Designing a nanobody against a ribosome hibernation promoting factor

The target is a ribosome hibernation promoting factor from Planctomycetota, or possibly one domain of it: MNSPMKINTIARHVELTQTIEEYVMKKAERLPRYFDRIESIEIIIDKSHHDFEIEVISYIEHGDPIVARSESQDMYACIDQCMDRAVRQLSDHKSRLQDRKHNTGS

The starting binder is a nanobody: QVQLVESGGGLVQAGGSLRLSCAASGIILRRALIAWYRQDPGKQRALVARIISPDDSEYDDSVKGRFTISRDNAKNTVHLQMNSLKPEDTAVYYCNAYRGVYGLNYWGQGTQVTVSS

Predicted complex (target, then binder):
């Protein structure tokens, strides 16, 4: 049984359908698979003129927040691109922590 | 209680430089999203610069290449180095510490930057 991690979605200057909210939630729920010390996730979806802007903020236990950002005229593409970037950032962060732990004695 | 105190503003001629500082107490800046905003009279505050990861920061297009945000974790301070200043950079600059999922959104009192031509 998985404990729910706090995931908060904020919409600015755009109305989110239930389908989009569920899509975002499903994607965000997978982020802990790439780094397990995430305290919470905040997703900010905004629209400026013709572009959607999405930020995925991963608040890290005992570390700096990590922000992924994407822009696109296509909402689903924007979500996918931002989530892929968040995955990459979390995976890289995990690798950097593992490298520092192995290198402490140097 | 959390306090953010900005300093380093003032009057400078175009082409000059200023270094803004924001000292924090009651909050560890490393664990929050840290940003500088500006406010023009009658307008909402607008993002100028923000730290987005341990190794990366983002900037408004109008200040890219001229402004640099940085953080000194040992002193729990954040800075905005403002180079090649222009009259349109004139505004009140605010330090912001944000962690929305925890209901944390703190602002300093602001510091005036005035750039004369």
């Amino acid at each position: 049984m998985n404990s729910p991690m706090k995931i908060n979605t904020i919409a600015r200057h755009v109305e989110l359908t239930q389908t989009i909210e569920e899509y975002v939630m499903k994607k965000a729920e997978r982020l802990p698979r790439y780094f397990d010390r995430i305290e919470s996730i905040e997703i900010i979806i905004d629209k400026s003129h013709h572009d959607f802007e999405i930020e995925v903020i991963s608040y890290i236990e005992h570390g700096d927040p990590i922000v992924a950002r994407s822009e696109s005229q296509d909402m689903y593409a924007c979500i996918d691109q931002c989530m892929d970037r968040a995955v990459r950032q979390l995976s890289d962060h995990k690798s950097r922590l593992q490298d520092r732990k192995h290198n402490t004695g140097s | 209680q959390v306090q953010l105190v900005e300093s380093g503003g003032g009057l400078v001629q175009a082409g000059g430089s200023l270094r803004l500082s924001c000292a924090a107490s009651g909050i560890i800046l490393r664990r929050a999203l840290i940003a500088w905003y500006r406010q023009d009279p009658g307008k909402q505050r607008a993002l100028v610069a923000r730290i987005i990861s341990p190794d990366d920061s983002e900037y408004d297009d109008s200040v890219k290449g001229r402004f640099t945000i940085s953080r000194d974790n040992a002193k729990n301070t954040v800075h905005l180095q403002m180079n090649s200043l222009k009259p349109e950079d004139t505004a009140v600059y605010y330090c912001n510490a944000y962690r929305g999922v925890y209901g944390l959104n703190y602002w300093g009192q602001g510091t005036q930057v005035t750039v004369s031509s």

The site spans the target's strands, including Glu39, Glu42, Glu55, Tyr59 and Val67, a loop around Asp64, and a helix bearing Arg96. The nanobody meets it mainly through its three variable loops, CDR1, CDR2 and CDR3. Residues are numbered sequentially along each chain, with no antibody numbering scheme.

Every complex here is a model, and every binding outcome is a prediction drawn from those models, not a measurement. Each round alters the running best, initially the starting nanobody, and is compared with it.

Round 1. The first change is tyrosine 102 to asparagine in CDR3, where the tyrosine hydrogen bonds to the target's Glu39. The variant is predicted to bind better and becomes the running best. Asn102 makes no steady contact, so the benefit may lie elsewhere. The binder's Pro54 now rests on the target's His93, and its Asp55 packs against the target's Arg96 and pairs with Arg100. The binder's Leu33 loses the target's Ile57, but its Glu58 escapes the like charge of Glu55.

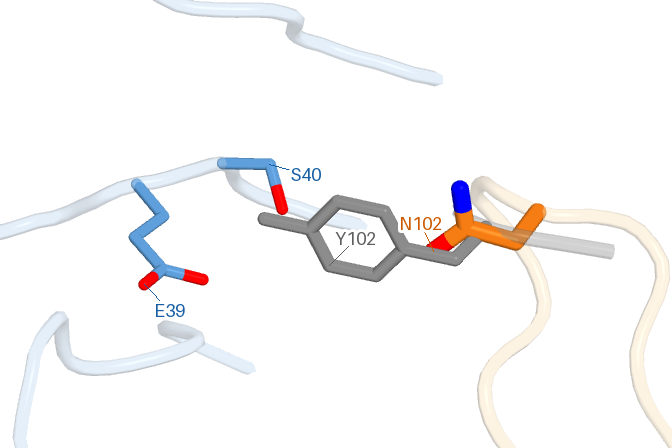
Tyrosine 102 to asparagine near the target's Glu39 and Ser40, with the old side chain gray, the new one orange and target residues blue. In every panel, a dashed line is a polar contact in that particular model; the text follows the consensus of the predictions, so the two can differ.

Round 2. In CDR2, arginine 50 to asparagine replaces a residue that forms a salt bridge with the target's Glu55 and lies near its positive Arg69. This is predicted to impair binding severely, and the model cannot place the nanobody with confidence. A short, neutral side chain probably cannot stand in for the salt bridge.

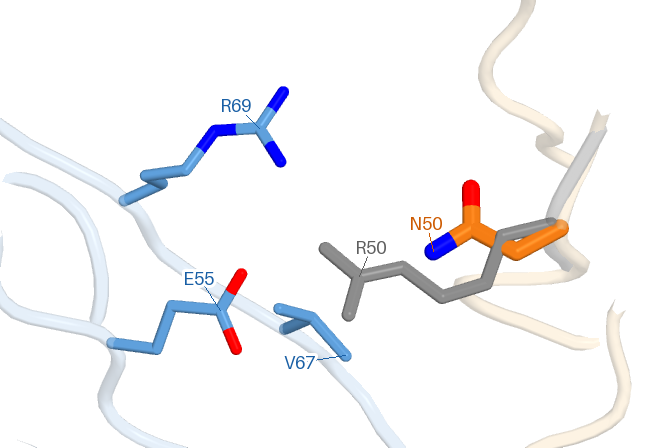
Arginine 50 to asparagine, overlaid on the earlier pose, with the target's Glu55, Val67 and Arg69.

Round 3. Arg99 in CDR3 pairs with the target's Glu39 and lies against Tyr59. With arginine 99 to threonine, the nanobody is predicted to bind far worse. No reliable pose emerges, likely because threonine has neither the charge for the glutamate nor the length to cover the ring.

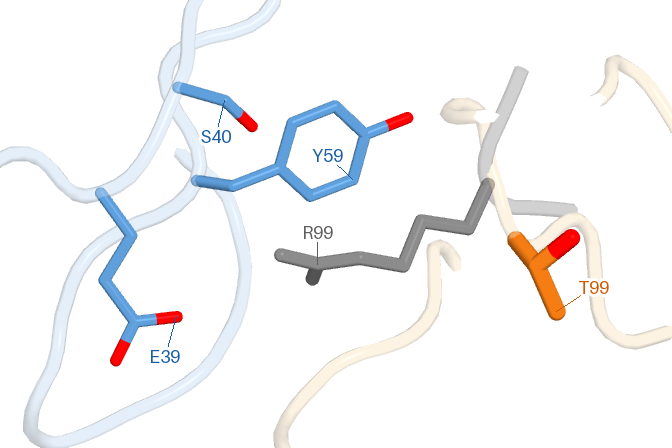
Arginine 99 to threonine beside the target's Glu39, Ser40 and Tyr59.

Round 4. Arginine 50 to histidine revisits the binder's partner for the target's Glu55. The change is predicted to diminish binding sharply. His50 only grazes the target's Arg69. The binder's Glu58 finds the target's Arg85, but its Val101 loses a backbone hydrogen bond to Glu42. Histidine is short and mostly uncharged, so both substitutions suggest that position 50 needs a long, positive side chain.

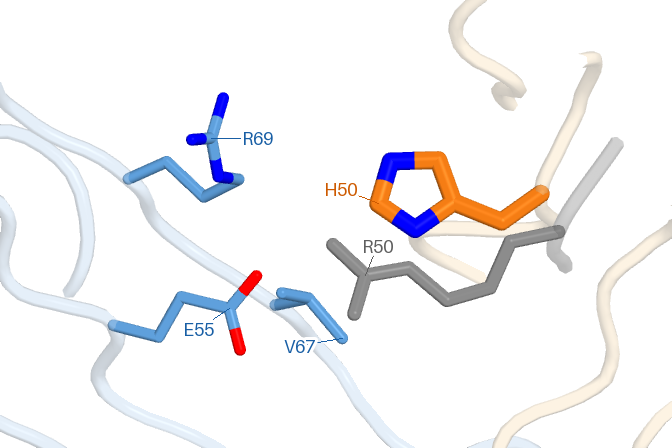
Arginine 50 to histidine with the target's Glu55, Val67 and Arg69.

Round 5. The backbone of Gly100 in CDR3 hydrogen bonds to the target's Glu42 and Tyr59. Glycine 100 to leucine is predicted to bind much worse, with no dependable pose. A side chain here may crowd the target or disfavor a backbone shape that glycine adopts easily.

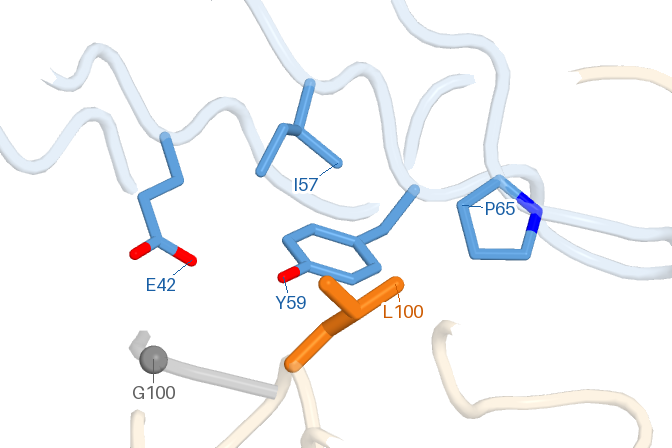
Glycine 100 to leucine, overlaid on the earlier pose, with the target's Glu42, Ile57, Tyr59 and Pro65.

Round 6. Three changes come together: arginine 30 to tyrosine and arginine 31 to asparagine in CDR1, and aspartate 55 to asparagine in CDR2. Arg30 packs on the target's His62 and Gly63 and hydrogen bonds to the His62 backbone. Arg31 pairs with the target's Glu39, and Asp55 with its Arg96 and Arg100. The set is predicted to impair binding greatly, leaving the pose uncertain. Losing salt bridges at both ends of the site is a plausible cause, though no one change can be blamed.

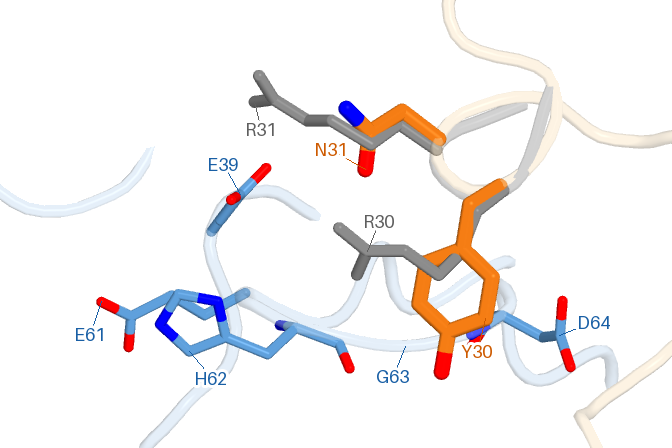
Arginine 30 to tyrosine and arginine 31 to asparagine, overlaid on the earlier pose, with the target's Glu39 and Glu61 through Asp64.

Round 7. Tyrosine 98 to leucine alters a CDR3 residue that hydrogen bonds to the target's Glu42 and packs against it and Ile44. The nanobody is predicted to bind far worse, and no convincing complex forms. Leucine stays hydrophobic but gives up the flat ring and the hydrogen bond donor, and both may matter.

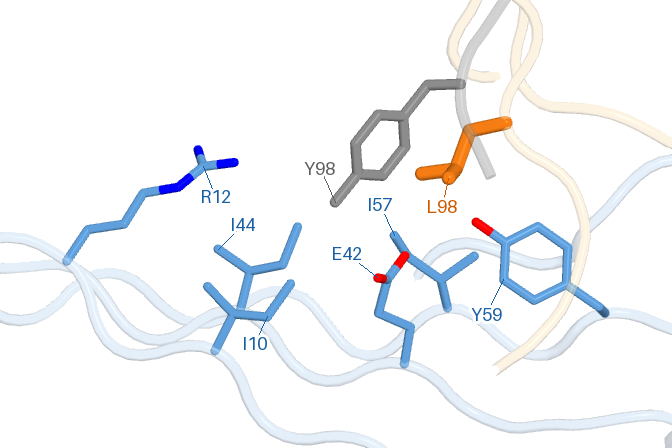
Tyrosine 98 to leucine among the target's Ile10, Arg12, Glu42, Ile44, Ile57 and Tyr59.

Round 8. Glutamate 58 to aspartate shortens a CDR2 side chain that forms a salt bridge with the target's Arg69. Predicted binding is about the same, so the running best stands. Asp58 has no lasting contact, and the binder's Asp55 lets go of the target's Arg100. Neither pairing seems essential.

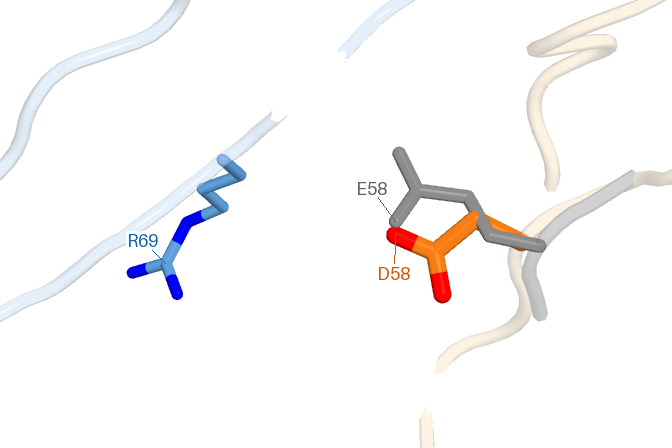
Glutamate 58 to aspartate beside the target's Arg69.

Round 9. Next is tyrosine 98 to asparagine, replacing the ring that lies on the target's Glu42 and Ile44. This is predicted to diminish binding. Asn98 hydrogen bonds to the target's Glu42 and Tyr59, but the pose shifts. The binder's Arg31 gains a bond to the target's Glu61 backbone, while CDR2 loses its backbone bond to Val67 and its packing on His93 and Arg96, and brings Glu58 near the target's Glu55. Hydrogen bonding without the ring is apparently not enough.

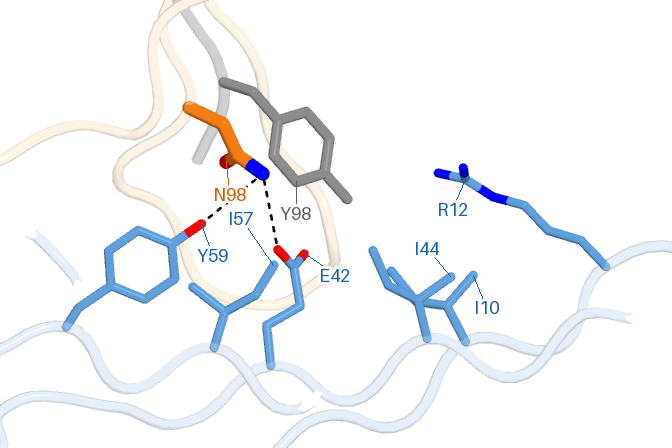
Tyrosine 98 to asparagine with the target's Ile10, Arg12, Glu42, Ile44, Ile57 and Tyr59.

Round 10. Glycine 100 to glutamine puts a polar side chain where the binder's backbone meets the target's Glu42 and Tyr59. The result is predicted to bind much worse, without a trustworthy pose. Since leucine fares just as badly, the likely problem is space or backbone geometry, whatever the polarity.

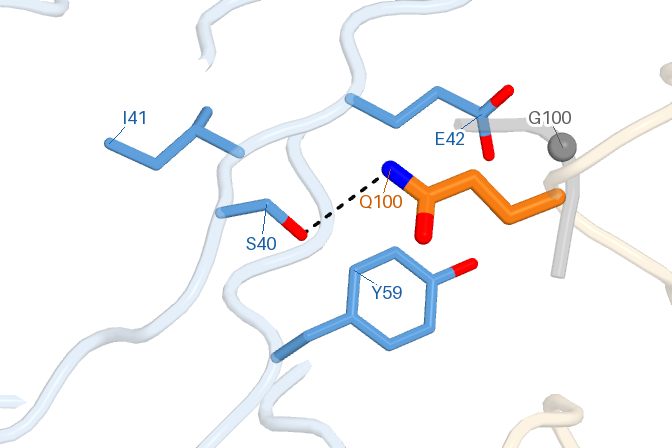
Glycine 100 to glutamine with the target's Ser40, Ile41, Glu42 and Tyr59.

Round 11. Glutamate 58 to leucine removes the binder's charge opposite the target's Arg69. It is predicted to impair binding. Leu58 only brushes that arginine, and the binder loses contacts with the target's His93, Arg100 and Glu42. Aspartate is tolerated without a salt bridge, so a negative or polar group may simply suit these surroundings better than a hydrocarbon.

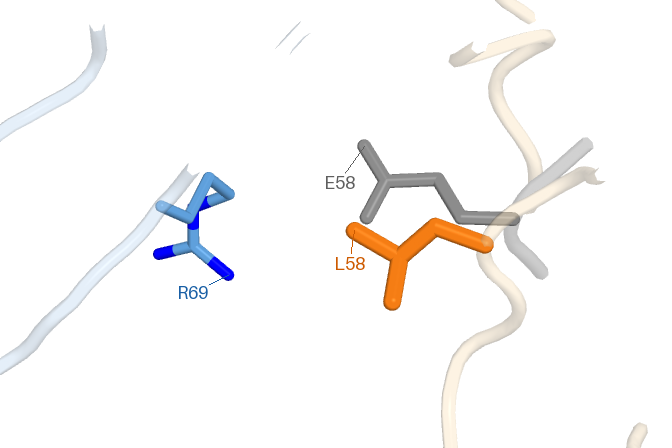
Glutamate 58 to leucine beside the target's Arg69.

Round 12. Tyrosine 98 to tryptophan enlarges the binder's ring over the target's Glu42 and Ile44. The variant is predicted to bind about equally well and is not carried forward. Trp98 keeps the packing and the hydrogen bond and also reaches the target's Ile10. The binder's Leu33 regains the target's Ile57, while its Gly100 loses the bond to Tyr59 and its Asp55 stops packing on Arg96. An aromatic ring with a donor seems to be what this spot needs.

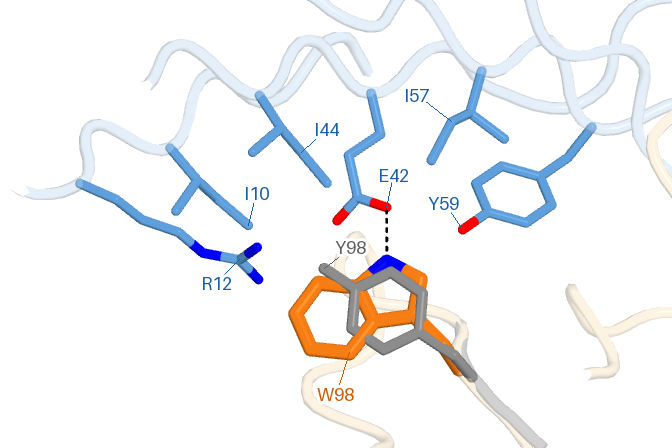
Tyrosine 98 to tryptophan among the target's Ile10, Arg12, Glu42, Ile44, Ile57 and Tyr59.

Round 13. Val101 in CDR3 packs on the target's Ser40, Glu42 and Tyr59, and its backbone bonds to Lys6 and Glu42. Valine 101 to asparagine leaves predicted binding essentially unchanged, and valine stays. Asn101 still touches the target's Tyr59 and adds a hydrogen bond to Ser40. That may offset the lost backbone bonds, including the one from the binder's Gly100 to Glu42.

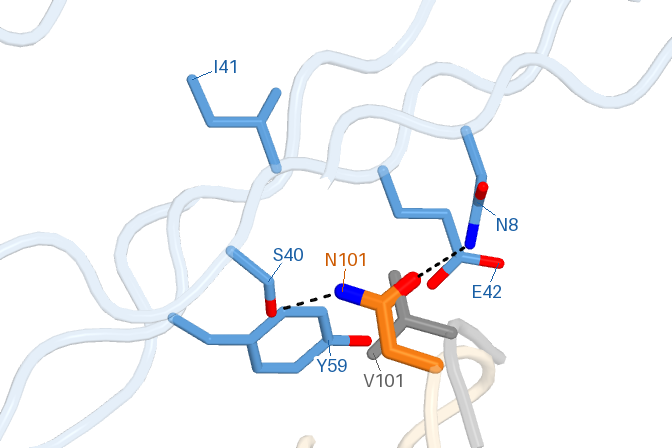
Valine 101 to asparagine with the target's Asn8, Ser40, Ile41, Glu42 and Tyr59.

Round 14. Arginine 30 to asparagine changes the CDR1 residue lying against the target's His62 and Gly63. It is predicted to boost binding and joins Asn102 in the running best. Asn30 makes a backbone-to-backbone hydrogen bond with the target's Asp64, and the binder's Arg31 gains a bond to the Glu61 backbone. The smaller side chain may let CDR1 settle more snugly against this target loop.

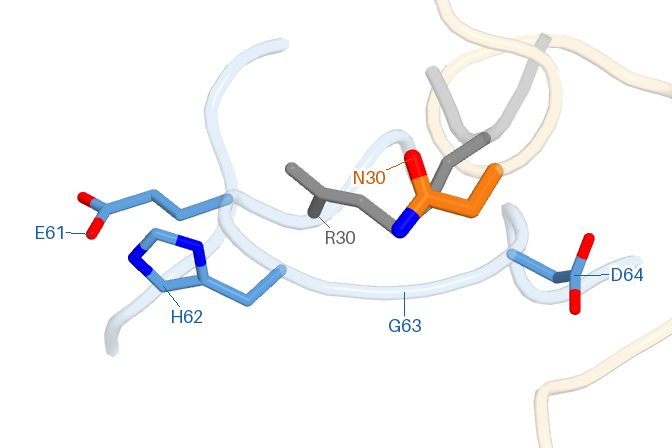
Arginine 30 to asparagine beside the target's Glu61, His62, Gly63 and Asp64.

Round 15. This round combines alanine 32 to tyrosine and leucine 33 to phenylalanine in CDR1 with tyrosine 98 to aspartate. Ala32 grazes the target's Asp64 and Pro65, Leu33 packs on its Val67, and Tyr98 contacts its Glu42, Ile44 and Ile57. Together they are predicted to diminish binding drastically, and the model settles on no clear pose. Asp98 would trade the ring for a negative charge beside the target's Glu42, but the bulkier CDR1 could also contribute.

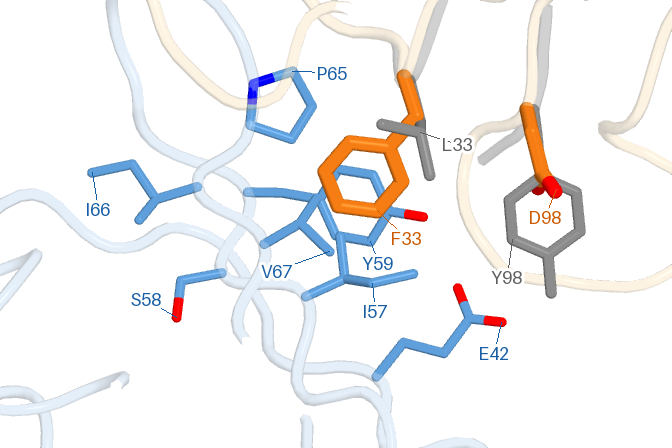
Tyrosine 98 to aspartate and leucine 33 to phenylalanine, overlaid on the earlier pose, with target residues including Glu42, Ile57, Tyr59 and Val67.

Round 16. The binder's Arg31 pairs with the target's Glu39 and hydrogen bonds to the Glu61 backbone. Arginine 31 to lysine is predicted to make no real difference and is set aside. Lys31 preserves both contacts, suggesting that either long, positive side chain will serve.

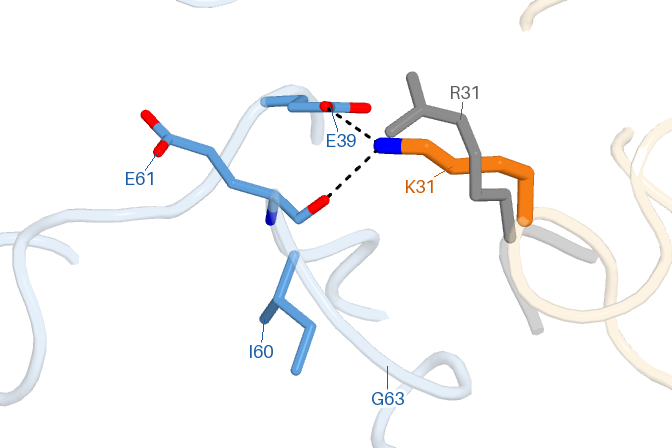
Arginine 31 to lysine with the target's Glu39, Ile60, Glu61 and Gly63.

Round 17. Alanine 32 to phenylalanine adds bulk where the binder only skims the target's Asp64 and Pro65. Predicted binding holds level, as does the running best. Phe32 touches those residues just as lightly, so the ring probably finds room but little to grip.

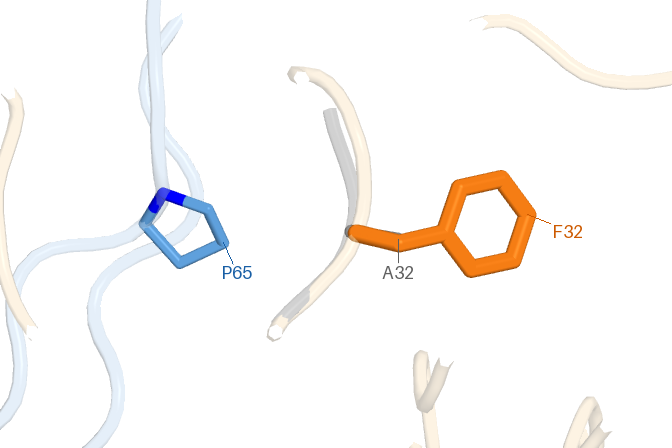
Alanine 32 to phenylalanine near the target's Pro65.

Round 18. Isoleucine 34 to threonine changes a CDR1 residue with no steady target contact. The nanobody is predicted to bind worse. Thr34 makes no contact either, yet its neighbors rearrange. The binder gains packing on the target's Ile57, Pro65 and Arg69, but CDR2 loses packing on Asp64 and Ile66 and its backbone bond to Val67. Isoleucine may support the loops from within the nanobody.

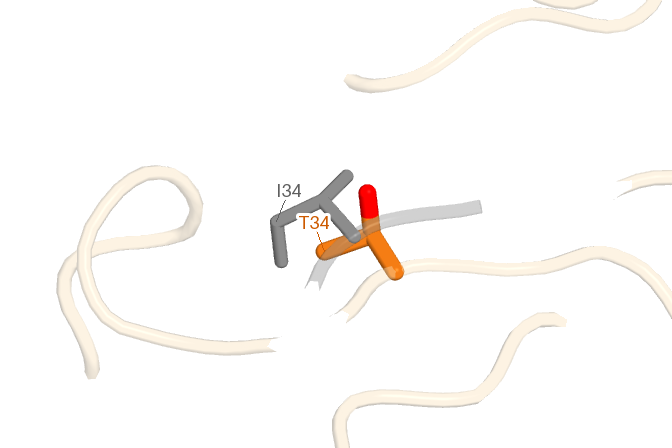
Isoleucine 34 to threonine, with no target residue close enough to draw.

Round 19. Arginine 31 to lysine and alanine 32 to phenylalanine return alongside asparagine 102 to aspartate. Arg31 holds the target's Glu39 and Glu61, Ala32 skims its Asp64 and Pro65, and Asn102 has no steady partner. The combination is predicted to improve binding and becomes the running best. Lys31 and Phe32 keep the old contacts, while Asp102 just reaches the target's Lys6. Attraction to that lysine could help, since the other two changes are neutral individually. But Asp102 is never tried alone, and so faint a contact does not fully explain the gain.

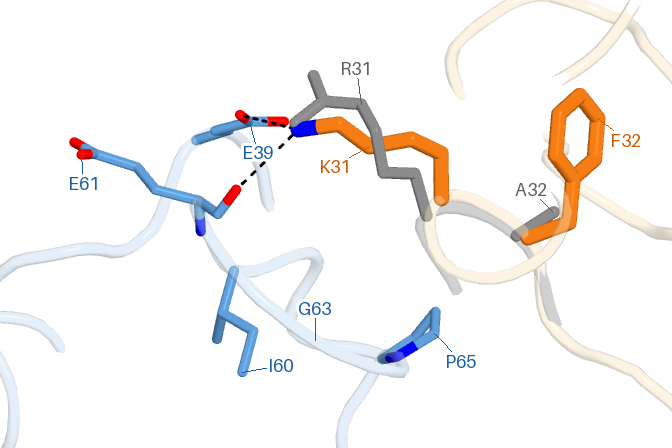
Arginine 31 to lysine and alanine 32 to phenylalanine with the target's Glu39, Ile60, Glu61, Gly63 and Pro65.

The best design overall comes from round 19 and differs from the start by Asn30, Lys31, Phe32 and Asp102. It is predicted to bind far better than the starting nanobody, with a confidently modeled interface: QVQLVESGGGLVQAGGSLRLSCAASGIILNKFLIAWYRQDPGKQRALVARIISPDDSEYDDSVKGRFTISRDNAKNTVHLQMNSLKPEDTAVYYCNAYRGVDGLNYWGQGTQVTVSS

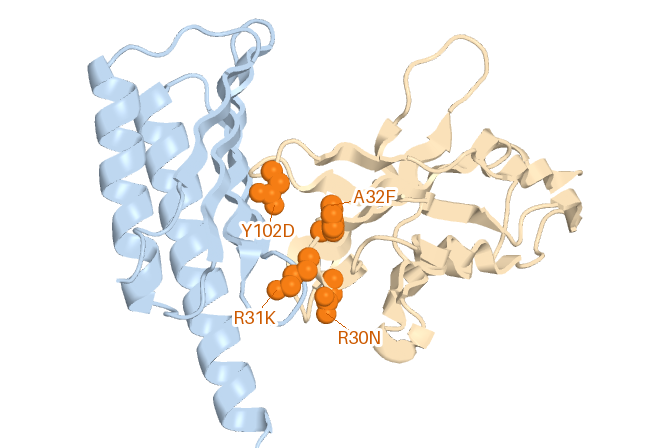
The final complex, with the target pale blue, the binder pale orange and side chains that differ from the start shown as orange spheres.

So what does this target want? The predictions favor long, positive side chains facing its acidic strands: the binder's Arg50 for Glu55, and Arg99 plus lysine or arginine at 31 for Glu39. In CDR3 they favor tyrosine or tryptophan at 98, covering the target's Glu42 and Ile44 while donating a hydrogen bond, and glycine at 100. Position 101 accepts valine or asparagine.

CDR2 carries much of the remaining modeled interface, though most of these positions go untested individually. The binder's Ile52 and Ser53 make backbone bonds with the target's Val67 and Pro65, its Pro54 nestles among Ile60, Ile66 and His93, and its Asp55 pairs with Arg96 and Arg100. Nearby, the binder's Leu33 packs on the target's Val67, and framework Arg71 pairs with Asp64.

The predicted gains come at the edges, with asparagine at binder position 30 and asparagine, or aspartate in combination, at 102. The models argue against short, neutral replacements for Arg50 or Arg99, a nonaromatic residue at 98, added bulk at 100, leucine in place of an acid at 58, and threonine in place of Ile34.